# Fitting a nanobody to an acidic site on a globin domain

The site on this globin domain-containing protein from Planctomycetota poses a mixed chemical problem. Its helices carry acidic side chains beside nonpolar patches, and a nearby strand exposes backbone amides and carbonyls. A binder that covers this surface displaces water from charged and oily groups alike.

Target sequence: MSPNEIELVQASWRHASPIADTVVRLFYRRLFERAPEVRERFHTSMSEQGDHLIGAVEELLSRLDQGDAVSGMVLSEQSFADRGEEVADAWLWALEQEIGRCASEGARNAWRRAIQSDAGVAFKLVALGEVELVGA

Starting nanobody (VHH): QVQLVESGGGLVQAGGSLRLSCAASGSFFSFSRMGWYRQAPGKQRELVAAIFSSGVVRYADSVKGRFTISRDNAKNTVYLQMNSLKPGDTAVYYCNLKNFLGPLVYDYWGQGTQVTVSS

The two are predicted to dock like this:
């Protein structure tokens, strides 16, 4: 991704982050509307899942500058071929509801590219309920 | 790897204030979330407030406008300023740190500090 595309993603998150709770609730509402079978994957509270998703967004934004994916991560063989676009669509829909017309076409394209890149693998995993609590 | 030590709990009258502190020691990944959960007897543990290393904050609806979370990254310490306390805020308050490594979440808890709000 270009430096300008990275800045568009980071700027839109700076606008959305003060209302991250609302963005996450809208994201999951949309995701479950579009892919209802995904709901069955979640066994923790959706408030707690929202915290994990915010953490994954912060990790994604940090890695965009470096161009690196989260290396060595093992994907579930069932996990993601058909779901990455649904995750991106629901995320963009939620952002558009909360930051509205401030989300330019350029920002939307940059977000989709980020989520679908190697840097976005962790975000998609977390979004789809592939979270493992270590030391709980 | 990570130890969390809470302080600042105690007994206070309704309408009063308390400031909780939690110091973390050990090594962390770059992306962490620190925060406070609380648990009253017979109830499930619930999120009160959280702050990410980036400065992004989250609050439970029941504490918005009354509680403020802050973080000193140099000291690895999180603070919870609790104002306008109500008897319903009575609980054990637990410090929490989450480290994120993709889908793995490393979860650390303090021992808890009692907060009691009398009417």
């Amino acid at each position: 991704m270009s430096p300008n595309e990275i800045e568009l993603v980071q700027a839109s998150w700076r606008h959305a982050s003060p209302i991250a709770d609302t963005v996450v609730r809208l994201f999951y509402r949309r995701l479950f509307e579009r892919a209802p079978e995904v709901r069955e994957r979640f066994h923790t509270s959706m408030s707690e899942q929202g915290d994990h998703l915010i953490g994954a967004v912060e990790e994604l934004l940090s890695r965009l500058d470096q161009g690196d994916a989260v290396s060595g991560m093992v994907l579930s063989e069932q996990s993601f071929a058909d779901r990455g676009e649904e995750v991106a669509d629901a995320w963009l829909w939620a952002l558009e509801q909360e930051i509205g017309r401030c989300a330019s076409e350029g920002a939307r394209n940059a977000w989709r590219r980020a989520i679908q890149s190697d840097a976005g693998v962790a975000f998609k995993l977390v979004a789809l309920g592939e979270v493992e609590l270590v030391g709980a | 790897q990570v130890q969390l030590v809470e302080s600042g709990g105690g007994l206070v009258q309704a309408g009063g204030s308390l400031r909780l502190s939690c110091a973390a020691s050990g090594s962390f990944f770059s992306f962490s979330r620190m925060g406070w959960y609380r648990q009253a007897p017979g109830k499930q543990r619930e999120l009160v407030a959280a702050i990410f290393s980036s400065g992004v904050v989250r609050y439970a609806d029941s504490v918005k406008g009354r509680f403020t979370i802050s973080r000193d990254n140099a000291k690895n310490t999180v603070y919870l300023q609790m104002n306008s306390l109500k008897p319903g805020d009575t609980a054990v308050y637990y410090c929490n740190l989450k480290n994120f490594l993709g889908p793995l979440v490393y979860d650390y808890w303090g021992q808890g500090t009692q907060v009691t709000v009398s009417s």

Numbering runs sequentially along each chain and follows no antibody scheme. However reasonable they seem, the structures and binding effects described here are computed, not measured.

In the starting model, the nanobody's CDR1 and CDR2 rest on the target's helices, while CDR3 reaches across to pair with the strand at target E132–V134. Each candidate is made from and compared with the parent, the best design so far.

## Candidate 1: V105A

With V105A in CDR3, the nanobody is predicted to bind more weakly. The parent's valine lies against target H52 and L133, and its backbone hydrogen-bonds to target E132 and V134. The candidate has no reliable pose, so its contacts are unknown. Alanine probably leaves space unfilled, and it favors strand geometry less than β-branched valine does.

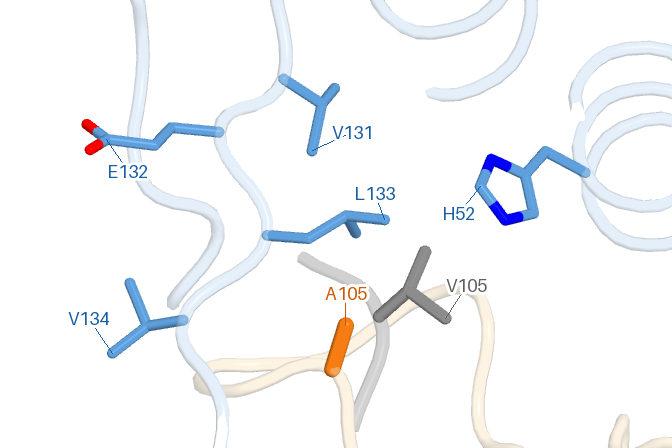
V105A near target H52 and E132–V134, with the old side chain gray, the new one orange and target residues blue. Only one of the repeated predictions is pictured each time, with dashes for its possible hydrogen bonds; the description keeps to bonds found in a majority of the models.

## Candidate 2: R58S and V105A

Combining R58S with V105A is predicted to be strongly deleterious. In the parent, R58 of CDR2 forms salt bridges with target D21 and D51, touches target I54 and hydrogen-bonds to the backbone of target S47. Serine has neither the reach nor the charge for this role. The new pose is uncertain, but a larger loss than with V105A alone implicates position 58.

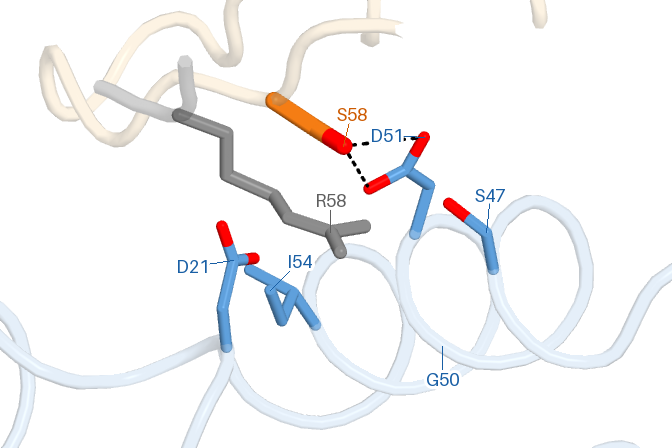
R58S near target D21, S47, D51 and I54.

## Candidate 3: S54N, K98T and P103Y

The candidate carrying S54N, K98T and P103Y is inferior by the score. The parent's S54 hydrogen-bonds to target E58, its K98 only grazes target E48 and H52, and its P103 rests on target M73 and L125. With three changes and no dependable pose, the loss cannot be assigned to any one.

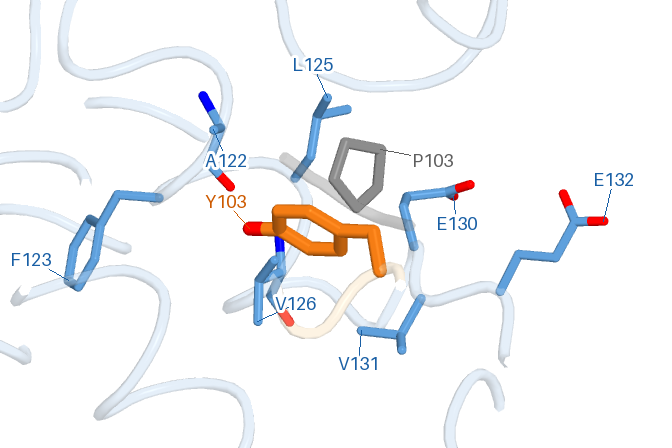
P103Y, overlaid on the parent's pose, near target L125, V126 and E130.

## Candidate 4: G102R and P103F

Together, G102R and P103F are predicted to weaken binding. The parent's G102 makes a backbone hydrogen bond to target E59. Arginine might seem suited to that acid, but replacing glycine and proline together alters the shapes available to the loop. This is only a possible explanation, since no convincing pose emerges.

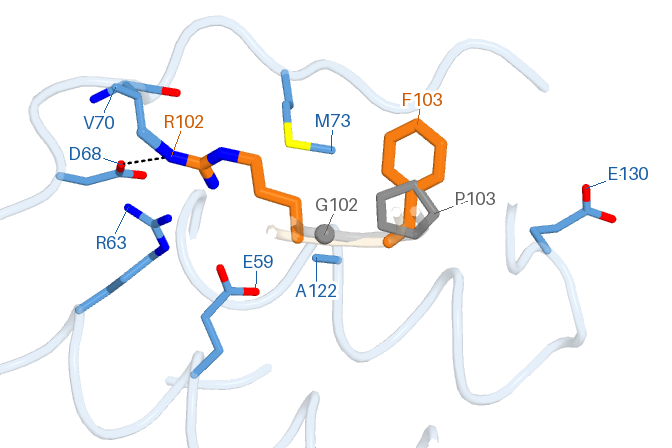
P103F and G102R near target E59, M73 and E130.

## Candidate 5: L101F, G102R and P103S

Changing three consecutive CDR3 residues, with L101F, G102R and P103S, is predicted to be deleterious. The parent's L101 only brushes target E59, R63 and M73, and the new pose is unresolved. G102R has now accompanied losses with both a large and a small residue at 103, which casts suspicion on it without isolating it.

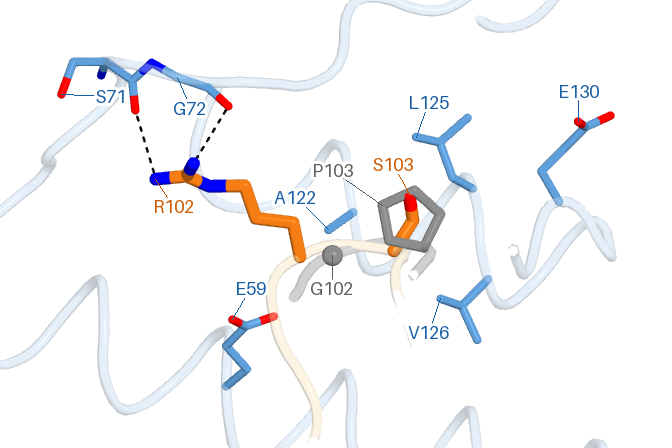
P103S and G102R near target E59, L125 and E130.

## Candidate 6: F31Y, V56K and V105K

With F31Y, V56K and V105K, the design is inferior by the score. The parent's F31 lies on target E59 and S62, and its V56 on target S17. Lysine at 105 would put a charge where valine meets target H52 and L133, a plausible cost, although no trustworthy pose confirms it.

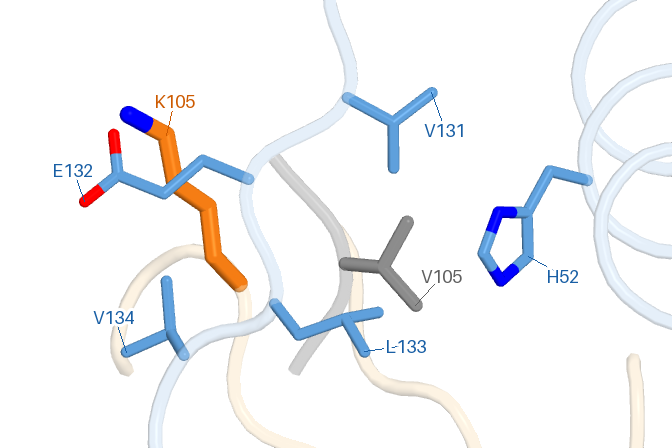
V105K, overlaid on the parent's pose, near target H52 and L133.

## Candidate 7: R58V

R58V alone is predicted to bind far more weakly. Valine cannot replace the arginine's salt bridges to target D21 and D51, and the candidate finds no reliable pose. Like the serine result, this suggests that the paired aspartates need a long, positive partner.

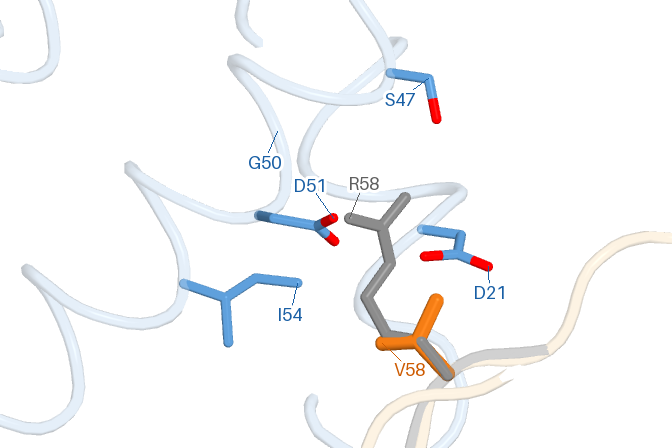
R58V, overlaid on the parent's pose, near target D21 and D51.

## Candidate 8: F31Y

On its own, F31Y in CDR1 is predicted to be neutral. Tyrosine stays against target S62 and adds a hydrogen bond to it, but gives up phenylalanine's contact with target E59. The exchange appears even, which points to the lysines as the likelier trouble in candidate 6.

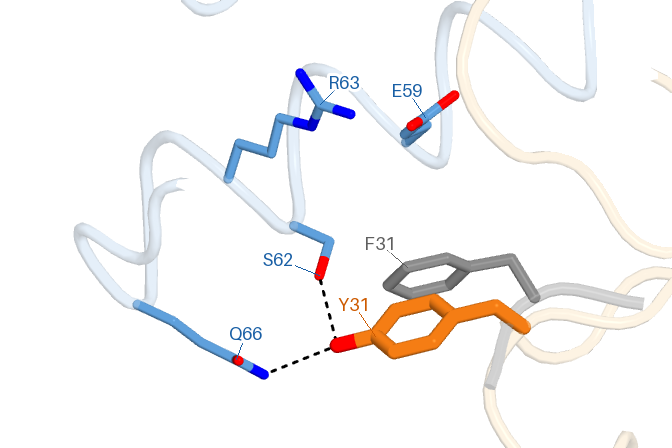
F31Y near target E59 and S62.

## Candidate 9: P103I

P103I is predicted to bind more tightly and becomes the parent. Isoleucine keeps the contact with target L125 and the backbone hydrogen bond to target E132, while trading target M73 for E130. Elsewhere, the nanobody's R33 loses its packing against target D51. A branched nonpolar side chain may fit beside the leucine better, and removing the proline ring may ease strand pairing.

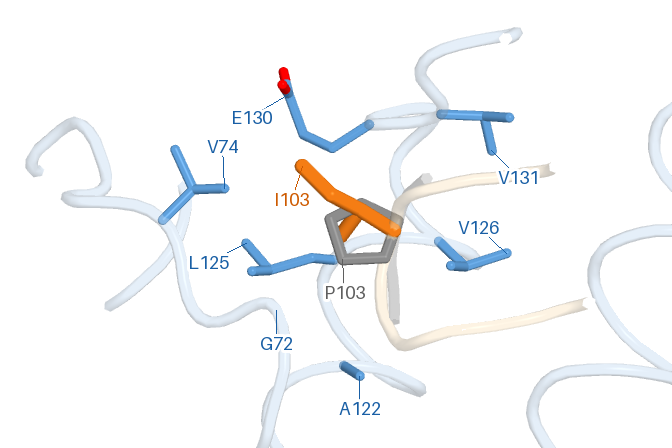
P103I near target L125, V126 and E130.

## Candidate 10: R58I and Y106H

The pair R58I and Y106H is far inferior by the score, with no dependable pose. The parent's Y106 lies on target V134, and the histidine's own effect is unknown. Losing the salt bridges to target D21 and D51 could suffice to explain the result, given R58V.

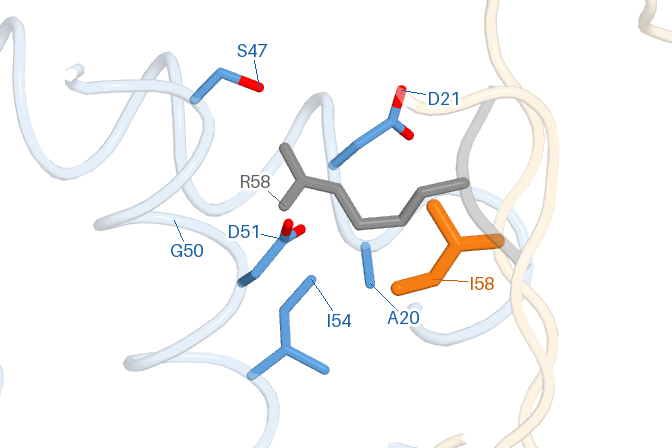
R58I near target D21, D51 and I54.

## Candidate 11: F100Y and I103V

F100Y with I103V is predicted to be neutral, so the parent stays. At nanobody position 100, tyrosine keeps phenylalanine's contact with target G55 but loses target H52. Valine at 103 retains target L125, E130 and the backbone bond to E132, and adds V126. Both conservative changes may be harmless, or their effects may cancel.

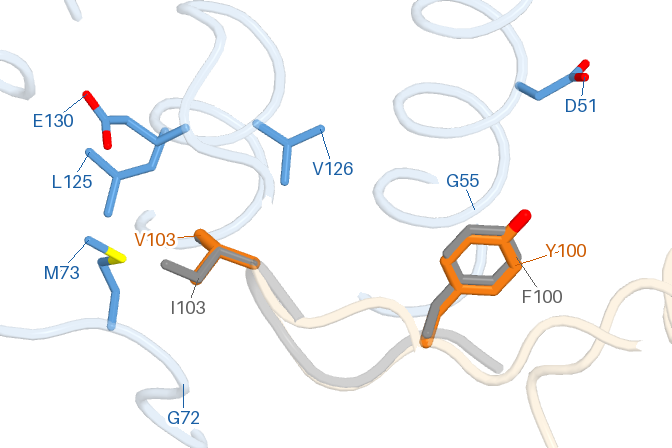
I103V and F100Y near target G55, L125, V126 and E130.

## Candidate 12: F31H, F100Y and L104N

The combination of F31H, F100Y and L104N is predicted to be beneficial, and all three carry forward. Y100 now covers target D51 as well as H52 and G55, and the nanobody's R33 regains its packing on D51. H31 touches the target more lightly than phenylalanine did, while N104 keeps target V134 but leaves E132.

Closer packing around target D51 may help, as may having fewer oily groups beside glutamates. No change can take sole credit, especially as F100Y brought no gain in the previous combination.

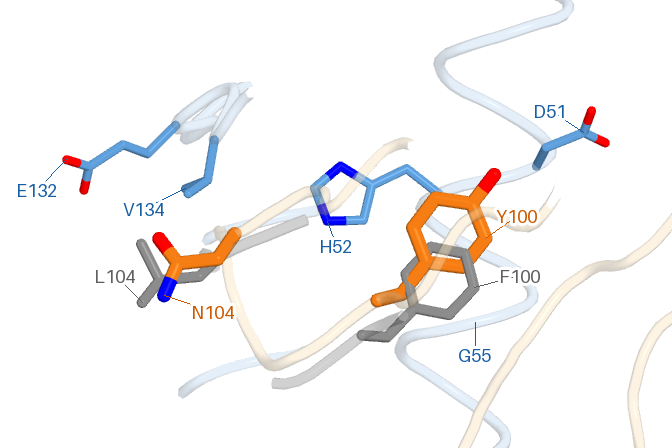
F100Y and L104N near target D51, H52, G55 and V134.

## Candidate 13: R33N and L101I

R33N with L101I is level with the parent by the score and is not kept. The pose shifts: N33 hydrogen-bonds to the backbone of target G55 in place of arginine's salt bridge to D51, and I101 makes no lasting contact.

The nanobody gains a hydrogen bond from H31 to target E59, and its framework residues Y37 and R45 meet target E48, the latter in a salt bridge. It loses the contacts of F52 with target D51, S54 with target E58 and Y100 with target G55. The new interactions apparently offset the old.

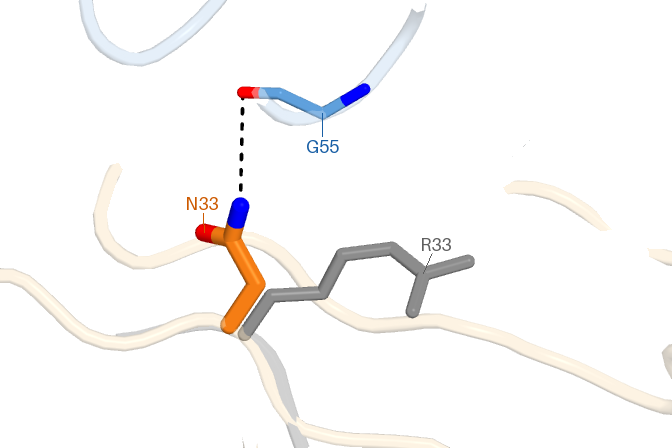
R33N near target G55, with the old binder overlaid on the new pose.

## Candidate 14: Y108I

Y108I, at the end of CDR3, is predicted to be strongly deleterious and leaves no reliable pose. The parent's tyrosine rests on target A136, a modest contact that hardly explains so large a loss. The ring may also support the loop's conformation.

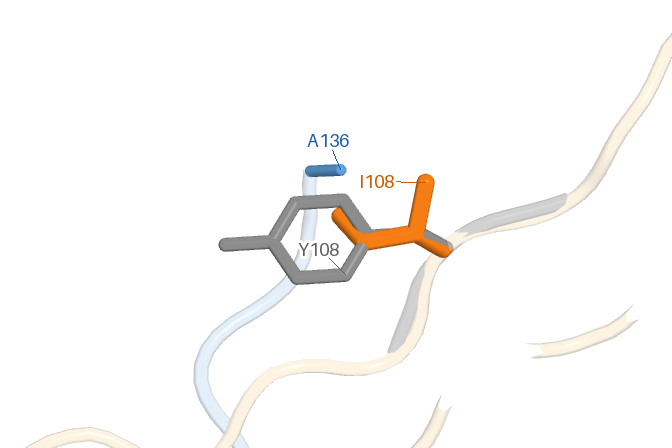
Y108I, overlaid on the parent's pose, near target A136.

## Candidate 15: V56I and R58K

With V56I and R58K in CDR2, the nanobody is predicted to bind more tightly, making this the new parent. Lysine preserves the salt bridges to target D21 and D51, though not arginine's hydrogen bond to target S47. Isoleucine meets target S17 and A20, as valine does in the parent, and may fill that space better. The contacts do not reveal which change helps, but they suggest that position 58 needs charge and reach more than arginine specifically.

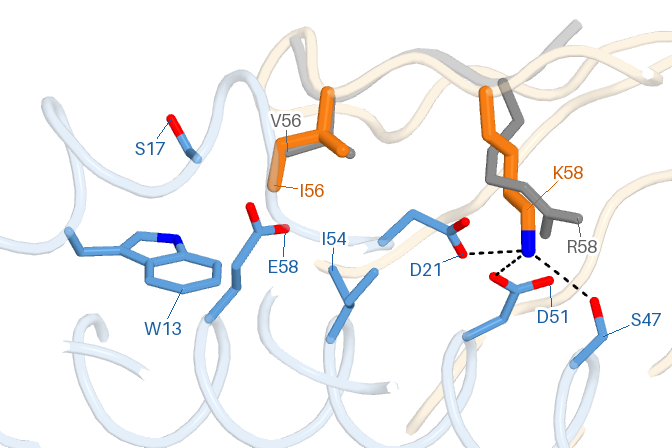
R58K and V56I near target S17, D21 and D51.

## Candidate 16: Y100R

Y100R is inferior by the score. Arginine hydrogen-bonds to target H52 and its backbone and reaches target A56 and E59, while the nanobody's K58 gains a bond to the backbone of target S47. However, tyrosine's contact with target D51 disappears, as does a backbone hydrogen bond from nanobody G102 to target H52. A flat ring probably suits the shallow surface at target G55 better than a flexible, charged chain.

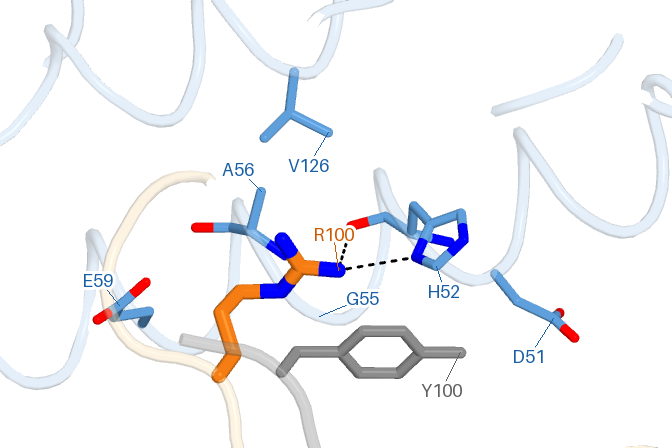
Y100R near target D51, H52, G55 and E59.

## Candidate 17: Y100N

The smaller Y100N is also predicted to bind more weakly. Asparagine touches target G55 and hydrogen-bonds to the backbone of H52, but loses the ring's packing on D51 and H52. The nanobody's G102 again loses its bond to target H52, and its I103 leaves target E132. New contacts from F52 to target E58 and D107 to target L133 apparently do not compensate. Both replacements suggest that the ring helps seat CDR3.

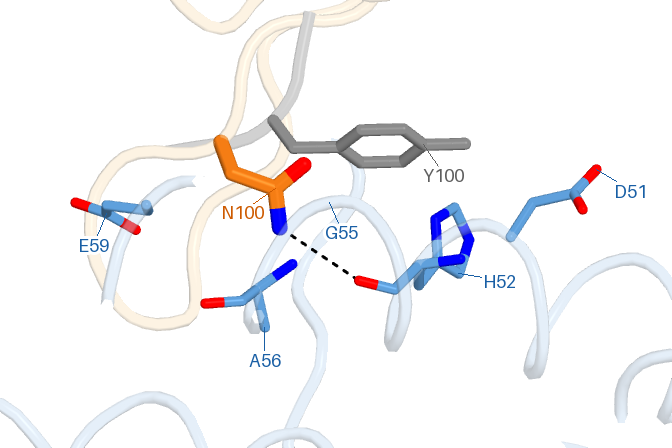
Y100N near target D51, H52 and G55.

## Candidate 18: R33H and F52Y

R33H with F52Y is predicted to be strongly deleterious. H33 scarcely reaches target D51, so that salt bridge is lost. Y52 stays on target I54 but exchanges packing on D51 for hydrogen bonds to its side chain and backbone, and the nanobody's K58 also loses its packing there. Disturbance around this aspartate is a likely cause. Because candidate 13 tolerated losing R33, the missing salt bridge may not be the whole explanation.

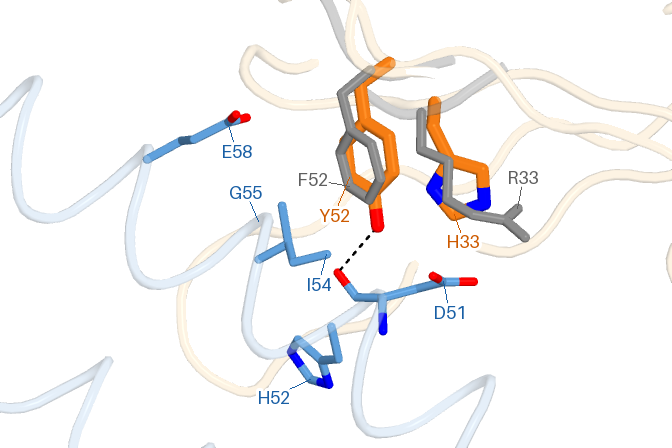
F52Y and R33H near target D51 and I54.

## What the target asks of a binder

The best design is candidate 15, which carries F31H, V56I, R58K, F100Y, P103I and L104N. It is far superior to the start by the score, and its interface is predicted with confidence.

Final sequence: QVQLVESGGGLVQAGGSLRLSCAASGSFFSHSRMGWYRQAPGKQRELVAAIFSSGIVKYADSVKGRFTISRDNAKNTVYLQMNSLKPGDTAVYYCNLKNYLGINVYDYWGQGTQVTVSS

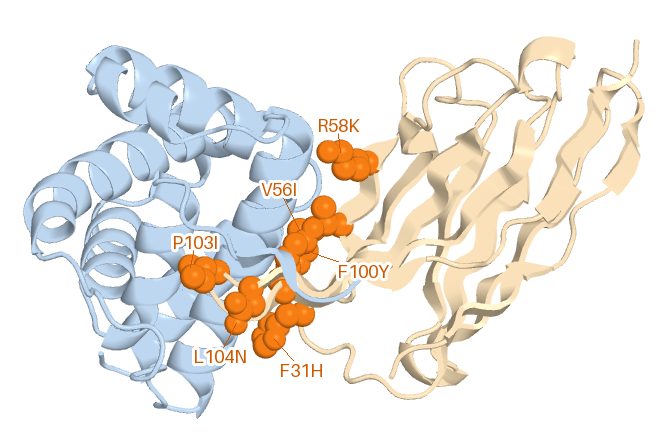
The final complex, with the target pale blue, the nanobody pale orange and the side chains that differ from the start as orange spheres.

The predictions favor a long, positive side chain at nanobody position 58, bridging target D21 and D51. Lysine or arginine serves, whereas every candidate with an uncharged residue there fares far worse. Nearby, the favored pose has nanobody R33 paired with target D51, F52 against target D51 and I54, S54 bonded to target E58, and I56 on target S17 and A20.

In CDR3, they favor an aromatic ring at 100 over target H52 and G55, a branched nonpolar residue at 103 beside target L125, and valine at 105 against target H52 and L133. The backbones of nanobody residues 103, 105 and 107 pair with target E132 and V134. Tyrosine is best retained at 108, and glycine is the prudent choice at 102. Positions 31 and 104 can accept polar residues.

The predictions argue against removing the charge at 58, shrinking V105, replacing the rings at 100 or 108, and combining R33H with F52Y. Although the site is acidic, they favor well-placed positive charge and close packing over simply adding cations or hydrogen bonds.